The target is a bacteriocin immunity protein from Thermoprotei, possibly a single domain of it.

Target sequence: MNSLEKKKNEIIRLIDDSKQNGRKIAFYSDPLVVEILDKIYELWEKNNREGIPLDYASPDQIDVLYNLALKYSRVSDSEAWALYLRRTVYGTEKENESKNKKSRLRSFLRFI

Starting nanobody, numbered sequentially rather than by an antibody scheme: EVQLVESGGGLVQAGGSLRLSCVASGITSFRWLMAWYRQPPGNERDWVATIILANTFYADSVKGRFTVSRDNAKNTLYLQMNSLEPEDTATYYCWDLKNRIWGQGTLVTVSS

Modelled complex:
Amino acid sequence: MNSLEKKKNEIIRLIDDSKQNGRKIAFYSDPLVVEILDKIYELWEKNNREGIPLDYASPDQIDVLYNLALKYSRVSDSEAWALYLRRTVYGTEKENESKNKKSRLRSFLRFI
Amino acid sequence: EVQLVESGGGLVQAGGSLRLSCVASGITSFRWLMAWYRQPPGNERDWVATIILANTFYADSVKGRFTVSRDNAKNTLYLQMNSLEPEDTATYYCWDLKNRIWGQGTLVTVSS
């Protein structure tokens, strides 16, 4: 009945309970999710891991996570994996080689 | 700054096992998404396994043979590789999403 608790439960249902592995990996690799989870997991650990990490999120953070969970719940599995690869391969670091990033992306997609 | 150092690679006969380690230094926050990739000689870097919180994901080619895990107290990511095949010969890299960095790699050679 609590609106905030309903959103927390929906995030868990859409992401953690999903059988779609692409959805999970795309959600957890989203830059906004990374930023929020970094903060709330730190709080959760400081509080002896009582409850779940979502219990330490502000209402605004829950709204962001909820909207992103909805977004990724509507993305196809192949698109979700492509998003994840973009976030890992193209953002890897500051070196001189650009061709390897393109090849790596195509290779990763073959495994989906 | 954050650095990743892989170790545990070496020469092993087909059917053998190895455990790879990736030690992270300079860590100030919890890392919930880390991955293993591998680059076979003369080929593209391919995804092997990803760990997100308590969830693990594997490429089809290694599923059932490889296990990714981590020890947060030691800032160490592991890859247990069993039933190794010559096709598993590659340089293995760990990846940290939060800092978008790779390690320098550790070579695994599986002889027939």
């Amino acid at each position: 009945m609590n609106s905030l608790e309903k959103k927390k439960n929906e995030i868990i249902r859409l992401i953690d309970d999903s059988k779609q592995n692409g959805r999970k990996i795309a959600f957890y690799s989203d830059p906004l999710v990374v930023e929020i989870l970094d903060k709330i997991y730190e709080l959760w650990e400081k509080n002896n891991r009582e409850g779940i990490p979502l219990d330490y999120a502000s209402p605004d953070q829950i709204d962001v996570l909820y909207n992103l969970a909805l977004k990724y719940s509507r993305v196809s599995d192949s698109e979700a994996w492509a998003l994840y690869l973009r976030r890992t391969v193209y953002g890897t670091e500051k070196e001189n080689e650009s061709k390897n990033k393109k090849s790596r992306l195509r290779s990763f997609l073959r495994f989906i | 700054e954050v650095q990743l150092v892989e170790s545990g690679g070496g020469l092993v006969q087909a059917g053998g096992s190895l455990r790879l380690s990736c030690v992270a230094s300079g860590i100030t926050s919890f890392r919930w998404l880390m991955a293993w990739y591998r680059q076979p000689p003369g080929n593209e870097r391919d995804w092997v396994a990803t760990i997100i919180l308590a969830n693990t994901f594997y490429a089809d080619s290694v599923k059932g043979r490889f296990t990714v895990s981590r020890d947060n107290a030691k800032n160490t990511l592991y890859l247990q590789m069993n039933s190794l095949e010559p096709e598993d010969t590659a340089t293995y890299y760990c990846w940290d999403l939060k800092n978008r960095i790779w390690g320098q790699g550790t070579l695994v050679t599986v002889s027939s």

All structures and outcomes described here are computed predictions, and none has been tested in the laboratory.

## Round 1: position 100

The substitution is Arg100 to Phe in the binder's CDR3, where the arginine forms a hydrogen bond with the backbone of target Arg87. Predicted affinity is essentially unchanged, and the starting design remains the running best. The phenylalanine lies against target Gly91, and binder Trp47 picks up target Phe111. These nonpolar contacts may roughly offset the lost bond.

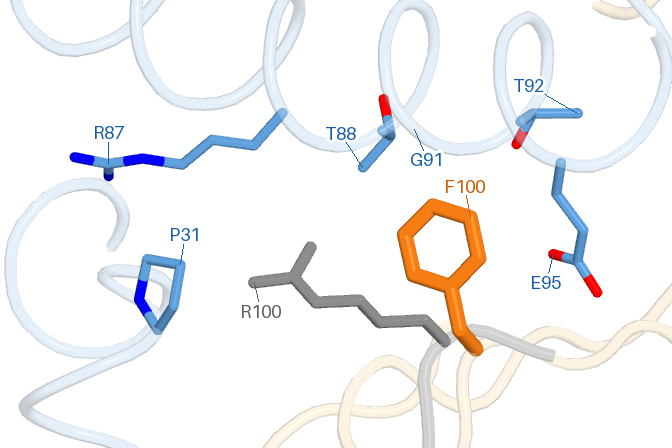
Arg100 to Phe near target Arg87, Thr88 and Gly91, with the old side chain in gray, the new one in orange and target residues in blue. The close-ups each come from a single predicted structure, whose polar contacts are dashed; the text counts only contacts that most of the models share.

## Round 2: position 57

In the binder's CDR2, Phe57 rests against target Asn21 and Lys24, and this round changes Phe57 to Tyr. The substitution is predicted to be harmful and is dropped. Tyrosine keeps both partners, so the contacts do not explain the loss. One possibility is that the added hydroxyl sheds water without finding a hydrogen bond in return.

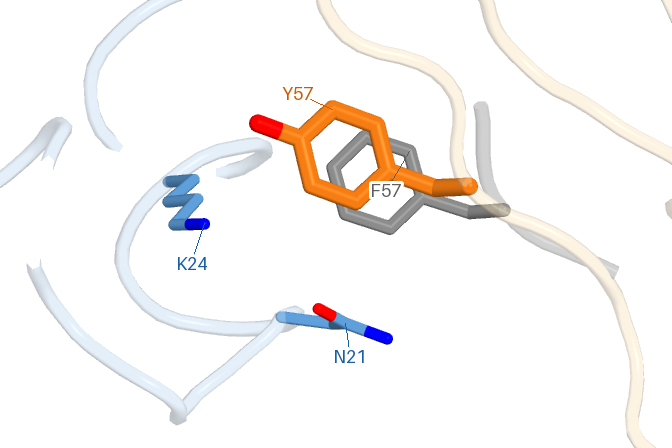
Phe57 to Tyr beside target Asn21 and Lys24.

## Round 3: position 32

Trp32 to Asn replaces a large CDR1 side chain that covers target Val34, Leu37 and Asp38. The modelled interaction is about as strong as before, and the running best stands. Asparagine only grazes target Val34. Since so much contact can go at no evident cost, the tryptophan probably contributes less than its size suggests.

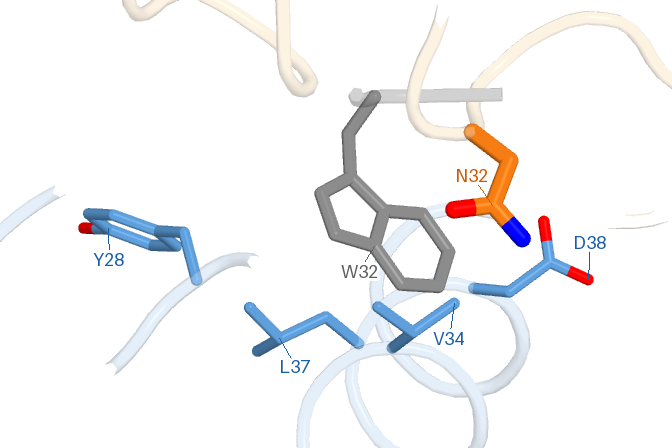
Trp32 to Asn with target Tyr28, Val34, Leu37 and Asp38.

## Round 4: position 50

The binder's CDR2 receives Thr50 to Lys. The threonine touches target Ile25 and is hydrogen-bonded to target Tyr84. Predicted affinity falls sharply, so threonine stays. The variant cannot be placed reliably on the target, which leaves its contacts unknown. A long, charged side chain is probably hard to accommodate where a short one sits between hydrophobic and aromatic neighbours.

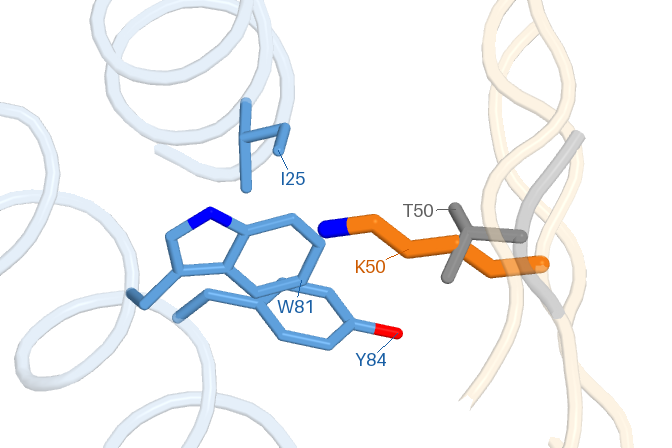
Thr50 to Lys near target Ile25, Trp81 and Tyr84.

## Round 5: positions 57 and 98

Two binder substitutions are made together, Phe57 to Leu in CDR2 and Lys98 to Val in CDR3. The phenylalanine contacts target Asn21 and Lys24, while the lysine forms a salt bridge with target Asp38. The modelled interaction gets weaker, and neither is kept. The binder shifts, with leucine still against target Asn21 and Lys24 and valine against target Val34. Loss of the aromatic ring, the charge pair or both could be responsible.

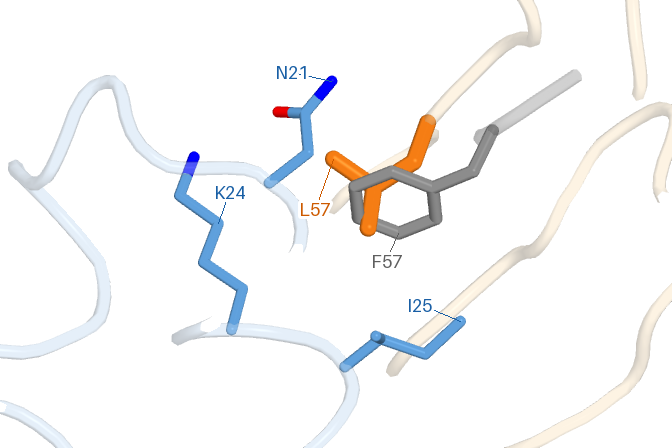
Phe57 to Leu with target Asn21, Lys24 and Ile25.

## Round 6: position 57

Phe57 to Glu puts an acid in place of the CDR2 ring that meets target Asn21 and Lys24. Predicted affinity falls, and the running best is unchanged. No dependable binding arrangement emerges. Glutamate could in principle pair with target Lys24, but the result suggests that covering this part of the helix matters more than matching its charge.

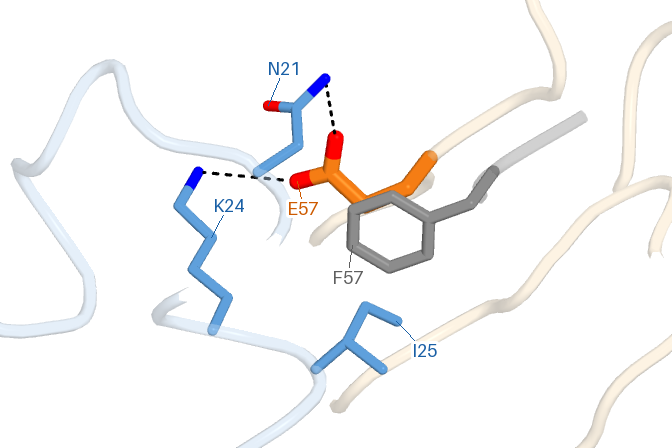
Phe57 to Glu near target Asn21, Lys24 and Ile25.

## Round 7: position 97

Leu97, in the binder's CDR3, sits against target Ser29, and the substitution is Leu97 to Arg. It is predicted to be harmful and is set aside. Arginine forms a hydrogen bond with the backbone of target Arg87, but the binder moves. Framework Tyr37 loses its hydrogen bond to target Thr88, and binder Thr50 leaves target Ile25. The long side chain seems to gain its bond at the expense of the surrounding fit.

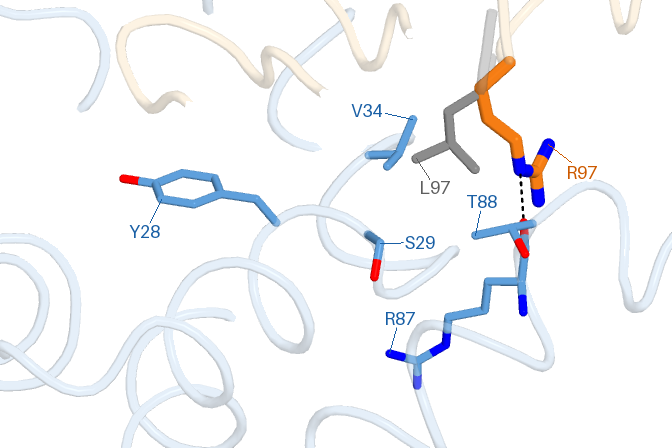
Leu97 to Arg among target Ser29, Val34, Arg87 and Thr88.

## Round 8: position 50

Thr50 to Phe exchanges the CDR2 residue that touches target Ile25 and bonds to target Tyr84 for an aromatic one. The modelled interaction weakens, and the substitution is not retained. As with lysine, the binder's placement is uncertain. Because an uncharged replacement also fares poorly, excess bulk or loss of the threonine hydroxyl is a likelier common cause than charge.

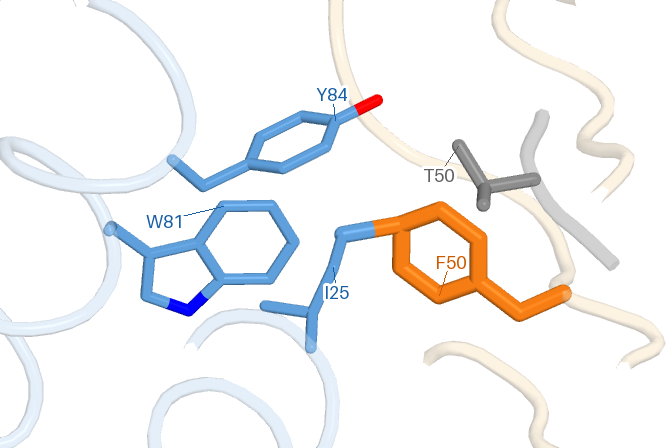
Thr50 to Phe near target Ile25, Trp81 and Tyr84.

## Round 9: positions 33 and 97

This round combines Leu33 to Lys in the binder's CDR1 with Leu97 to Gln in CDR3. Both leucines contact target Ser29, and Leu33 also meets target Tyr84. Together the substitutions are predicted to be harmful, so both leucines stay. The modelled complex is too uncertain to assign new contacts. Two flexible polar chains may cover this patch poorly, although their separate effects are unknown.

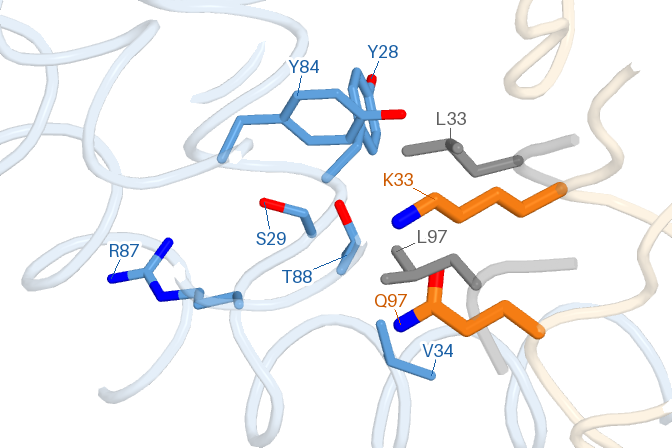
Leu33 to Lys and Leu97 to Gln around target Tyr28, Ser29 and Tyr84.

## Round 10: position 29

The binder's own Ser29, in CDR1, only brushes target Asp38, and here the change is Ser29 to Val. The substitution is predicted to be harmless but brings no gain, leaving the starting design as the running best. Valine makes no lasting contact with the target. In this orientation the position appears too peripheral to matter much.

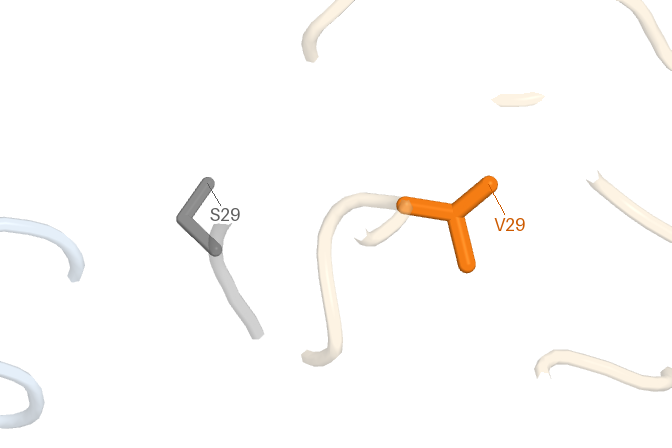
Ser29 to Val, with the old binder laid onto the new pose and no target residue close enough to draw.

## Round 11: positions 31 and 52

Arg31 to Trp in the binder's CDR1 accompanies Ile52 to Val in CDR2. The arginine has no consistent target partner, whereas the isoleucine lies against target Ile25 and Tyr28. Predicted affinity rises, and the double variant becomes the running best.

The new tryptophan contacts target Leu37, and valine retains only target Tyr28. In the framework, binder Tyr37 reaches target Phe111 and binder Glu44 reaches target Arg110. Covering a hydrophobic leucine with an indole ring is a plausible source of the gain, but neither substitution is tested alone.

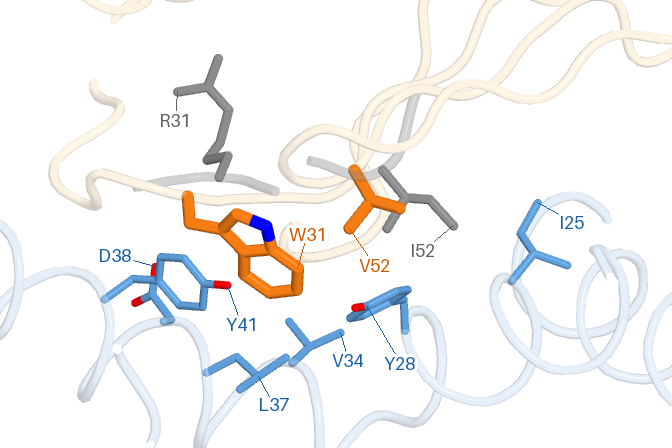
Arg31 to Trp and Ile52 to Val with target Ile25, Tyr28, Leu37 and Tyr41.

## Round 12: position 32

Trp32 to Tyr is made in CDR1 of the new running best, where Trp32 no longer holds a persistent target contact. The modelled interaction gets stronger, and the substitution is carried forward.

Tyrosine forms a hydrogen bond with the backbone of target Tyr28 and fits against target Tyr28, Val34, Leu37 and Asp38. The binder shifts and gives up the framework contacts just gained with target Arg110 and Phe111. Tyrosine probably suits the site because it combines a ring for the nonpolar surface with a hydroxyl that reaches the backbone, which neither tryptophan nor asparagine offers.

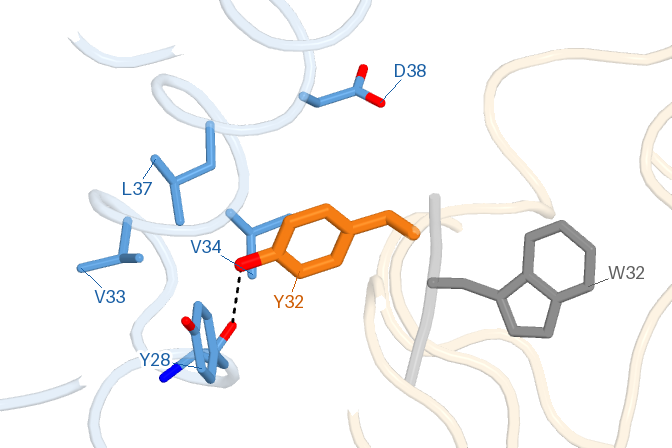
Trp32 to Tyr among target Tyr28, Val34, Leu37 and Asp38.

## Round 13: position 53

In the binder's CDR2, Leu53 contacts target Tyr28 and Tyr41, and the round tests Leu53 to Phe. Predicted affinity holds level, so leucine is retained. Phenylalanine keeps both tyrosines and adds target Leu37, while binder Tyr32 loses touch with target Asp38. The site appears to accept either hydrophobic side chain without rewarding the larger one.

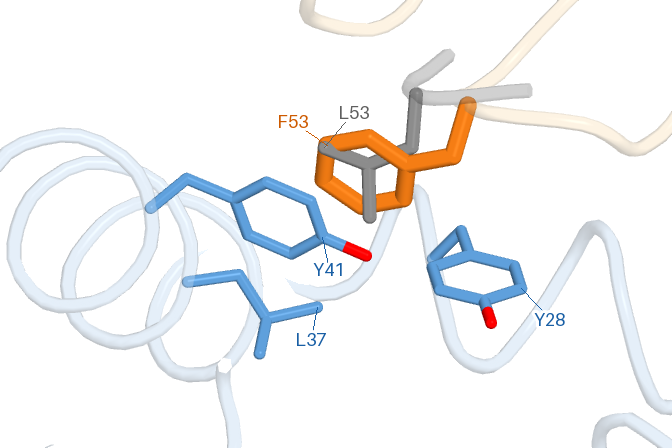
Leu53 to Phe with target Tyr28, Leu37 and Tyr41.

## Round 14: position 50

Next comes Thr50 to Leu in CDR2. In the running best, the threonine nestles against target Ile25 and Tyr84 and is hydrogen-bonded to the latter. The modelled interaction becomes much weaker, and the substitution is discarded. The variant finds no well-defined position on the target. Lysine, phenylalanine and leucine are all larger than threonine and all lack its hydroxyl, so crowding and loss of the bond remain equally plausible explanations.

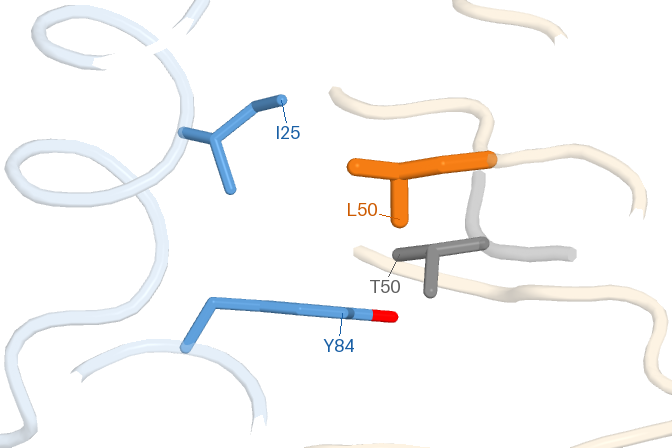
Thr50 to Leu near target Ile25 and Tyr84.

## Round 15: positions 32 and 55

The binder takes Tyr32 to Pro in CDR1 and Asn55 to Met in CDR2. The tyrosine bonds to the backbone of target Tyr28 and also covers target Val34, Leu37 and Asp38, while the asparagine only skims target Lys24 and Tyr28. The pair is predicted to be very harmful and is not adopted.

Proline has no stable target contact, and methionine leans on target Tyr28. The binder reorients: its Tyr37 switches hydrogen-bond partner from target Thr88 to Tyr84, its Asn72 bonds to target Tyr41, and its Trp47 leaves target Leu85. Removing the tyrosine and constraining the loop with proline is a likely cause, though methionine may share in the loss.

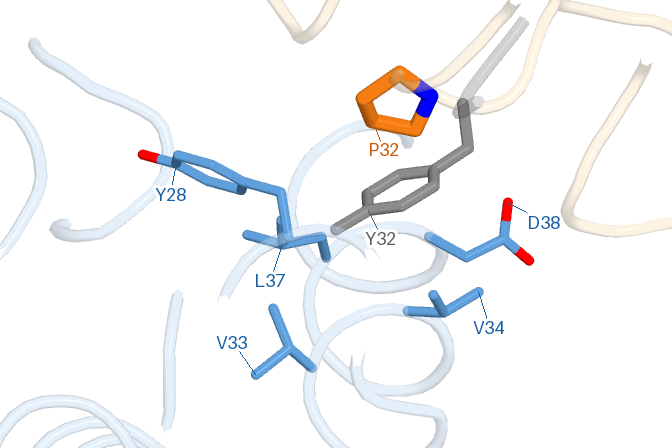
Tyr32 to Pro near target Tyr28, Val34, Leu37 and Asp38.

## Round 16: position 57

Phe57 to Thr shortens a CDR2 side chain that now spans target Asn21, Ile25 and Trp81. Predicted affinity falls steeply, and phenylalanine stays. Of those partners, threonine keeps only Asn21. The binder shifts, its Tyr37 again trades target Thr88 for Tyr84, and its Trp47 loses target Tyr84. Taken with the other variants at this position, the result suggests that a large, wholly nonpolar ring helps seat the binder.

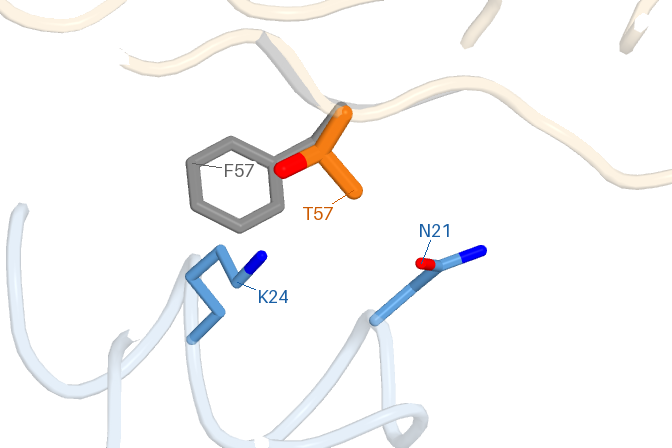
Phe57 to Thr beside target Asn21 and Lys24, with the old binder laid onto the new pose.

## Round 17: position 97

The substitution is Leu97 to His, at the CDR3 position that touches target Ser29. It is predicted to be helpful, and this variant takes over as the running best. Histidine keeps that contact, adds a hydrogen bond to the backbone of target Ser29 and also meets target Arg87. With a shift in the binder's position, its Trp31 gains target Glu42. A compact polar ring can apparently bond here while still filling the leucine's place, which longer, flexible side chains may not manage.

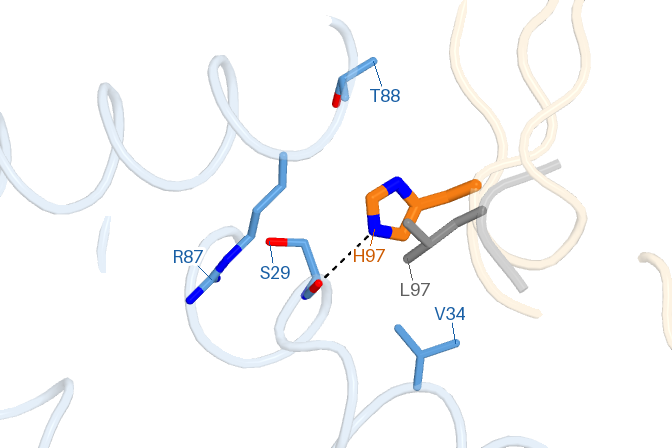
Leu97 to His among target Ser29, Val34, Arg87 and Thr88.

## Round 18: position 54

Ala54 to Ser alters a binder CDR2 residue with no regular target partner. The predicted effect is neutral, and alanine is kept. Serine likewise stays clear of the target, which probably accounts for the result. Elsewhere, binder Phe30 gains target Tyr41, binder Ser29 loses a hydrogen bond to target Asp38, and binder Trp31 loses target Glu42.

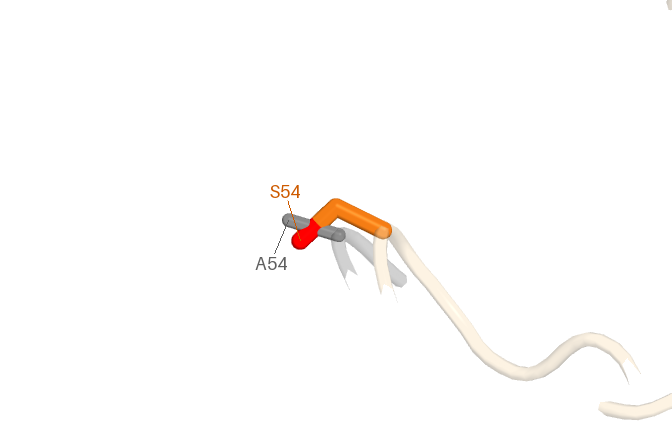
Ala54 to Ser, with no target residue close enough to draw.

## Round 19: position 29

In the running best, the binder's CDR1 Ser29 is hydrogen-bonded to target Asp38, and this round changes Ser29 to Leu. Predicted affinity falls, so serine remains. Leucine lies against target Glu42, which binder Trp31 no longer contacts. Valine is tolerated in round 10, when the serine has no bond to lose. Here the cost may come from trading that bond for a bulky nonpolar group beside an acid.

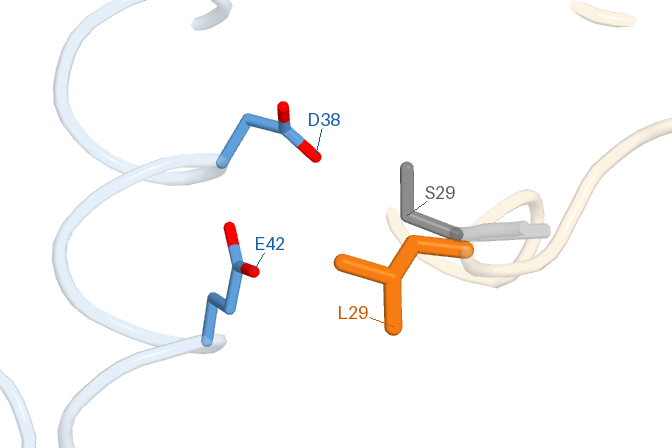
Ser29 to Leu near target Asp38 and Glu42.

## The resulting design

The overall best is the round 17 design, which carries Arg31 to Trp, Trp32 to Tyr, Ile52 to Val and Leu97 to His. Its predicted affinity is far higher than that of the starting nanobody, and its interface is modelled with confidence.

Final sequence: EVQLVESGGGLVQAGGSLRLSCVASGITSFWYLMAWYRQPPGNERDWVATIVLANTFYADSVKGRFTVSRDNAKNTLYLQMNSLEPEDTATYYCWDHKNRIWGQGTLVTVSS

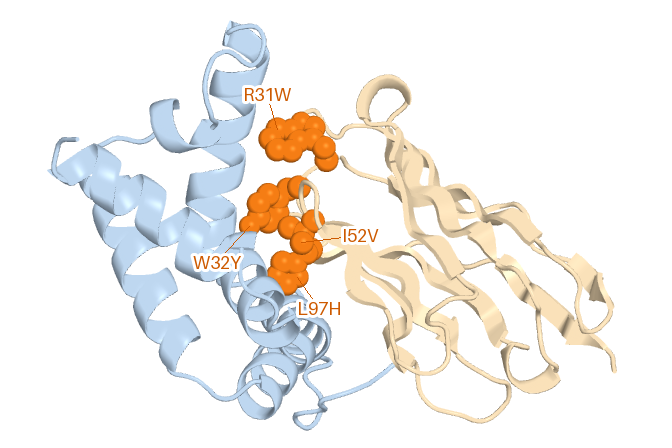
The whole final complex, with the target in pale blue, the binder in pale orange and side chains that differ from the start as orange spheres.

## What the predictions favor

On this largely helical surface, the predictions favor side chains that combine close packing with a hydrogen bond. Binder Tyr32 and His97 do so with rings that bond to the backbone of target Tyr28 and Ser29, respectively. Position 50 favors the small threonine, touching target Ile25 and bonded to Tyr84. Position 57 favors phenylalanine over target Asn21, Lys24 and Ile25.

Around these, binder Trp31 covers target Tyr41 and Glu42 and binder Val52 meets target Tyr28, though these two are supported only as a pair. Position 53 accepts leucine or phenylalanine, and position 100 arginine or phenylalanine. Binder Ser29 and Lys98 supply polar partners for target Asp38. The framework also takes part, with Tyr37 bonded to target Thr88, Trp47 against target Trp81, Tyr84 and Leu85, and Glu44 paired with target Arg110, although none of the three is varied.

The predictions argue against larger side chains at binder position 50, polar or smaller replacements at 57, arginine at 97, and leucine at 29 once the serine is bonded. Proline at 32 and lysine at 33 are suspect, but each appears only alongside another substitution. A new contact tends to be favored only when it leaves the binder's main anchoring contacts in place.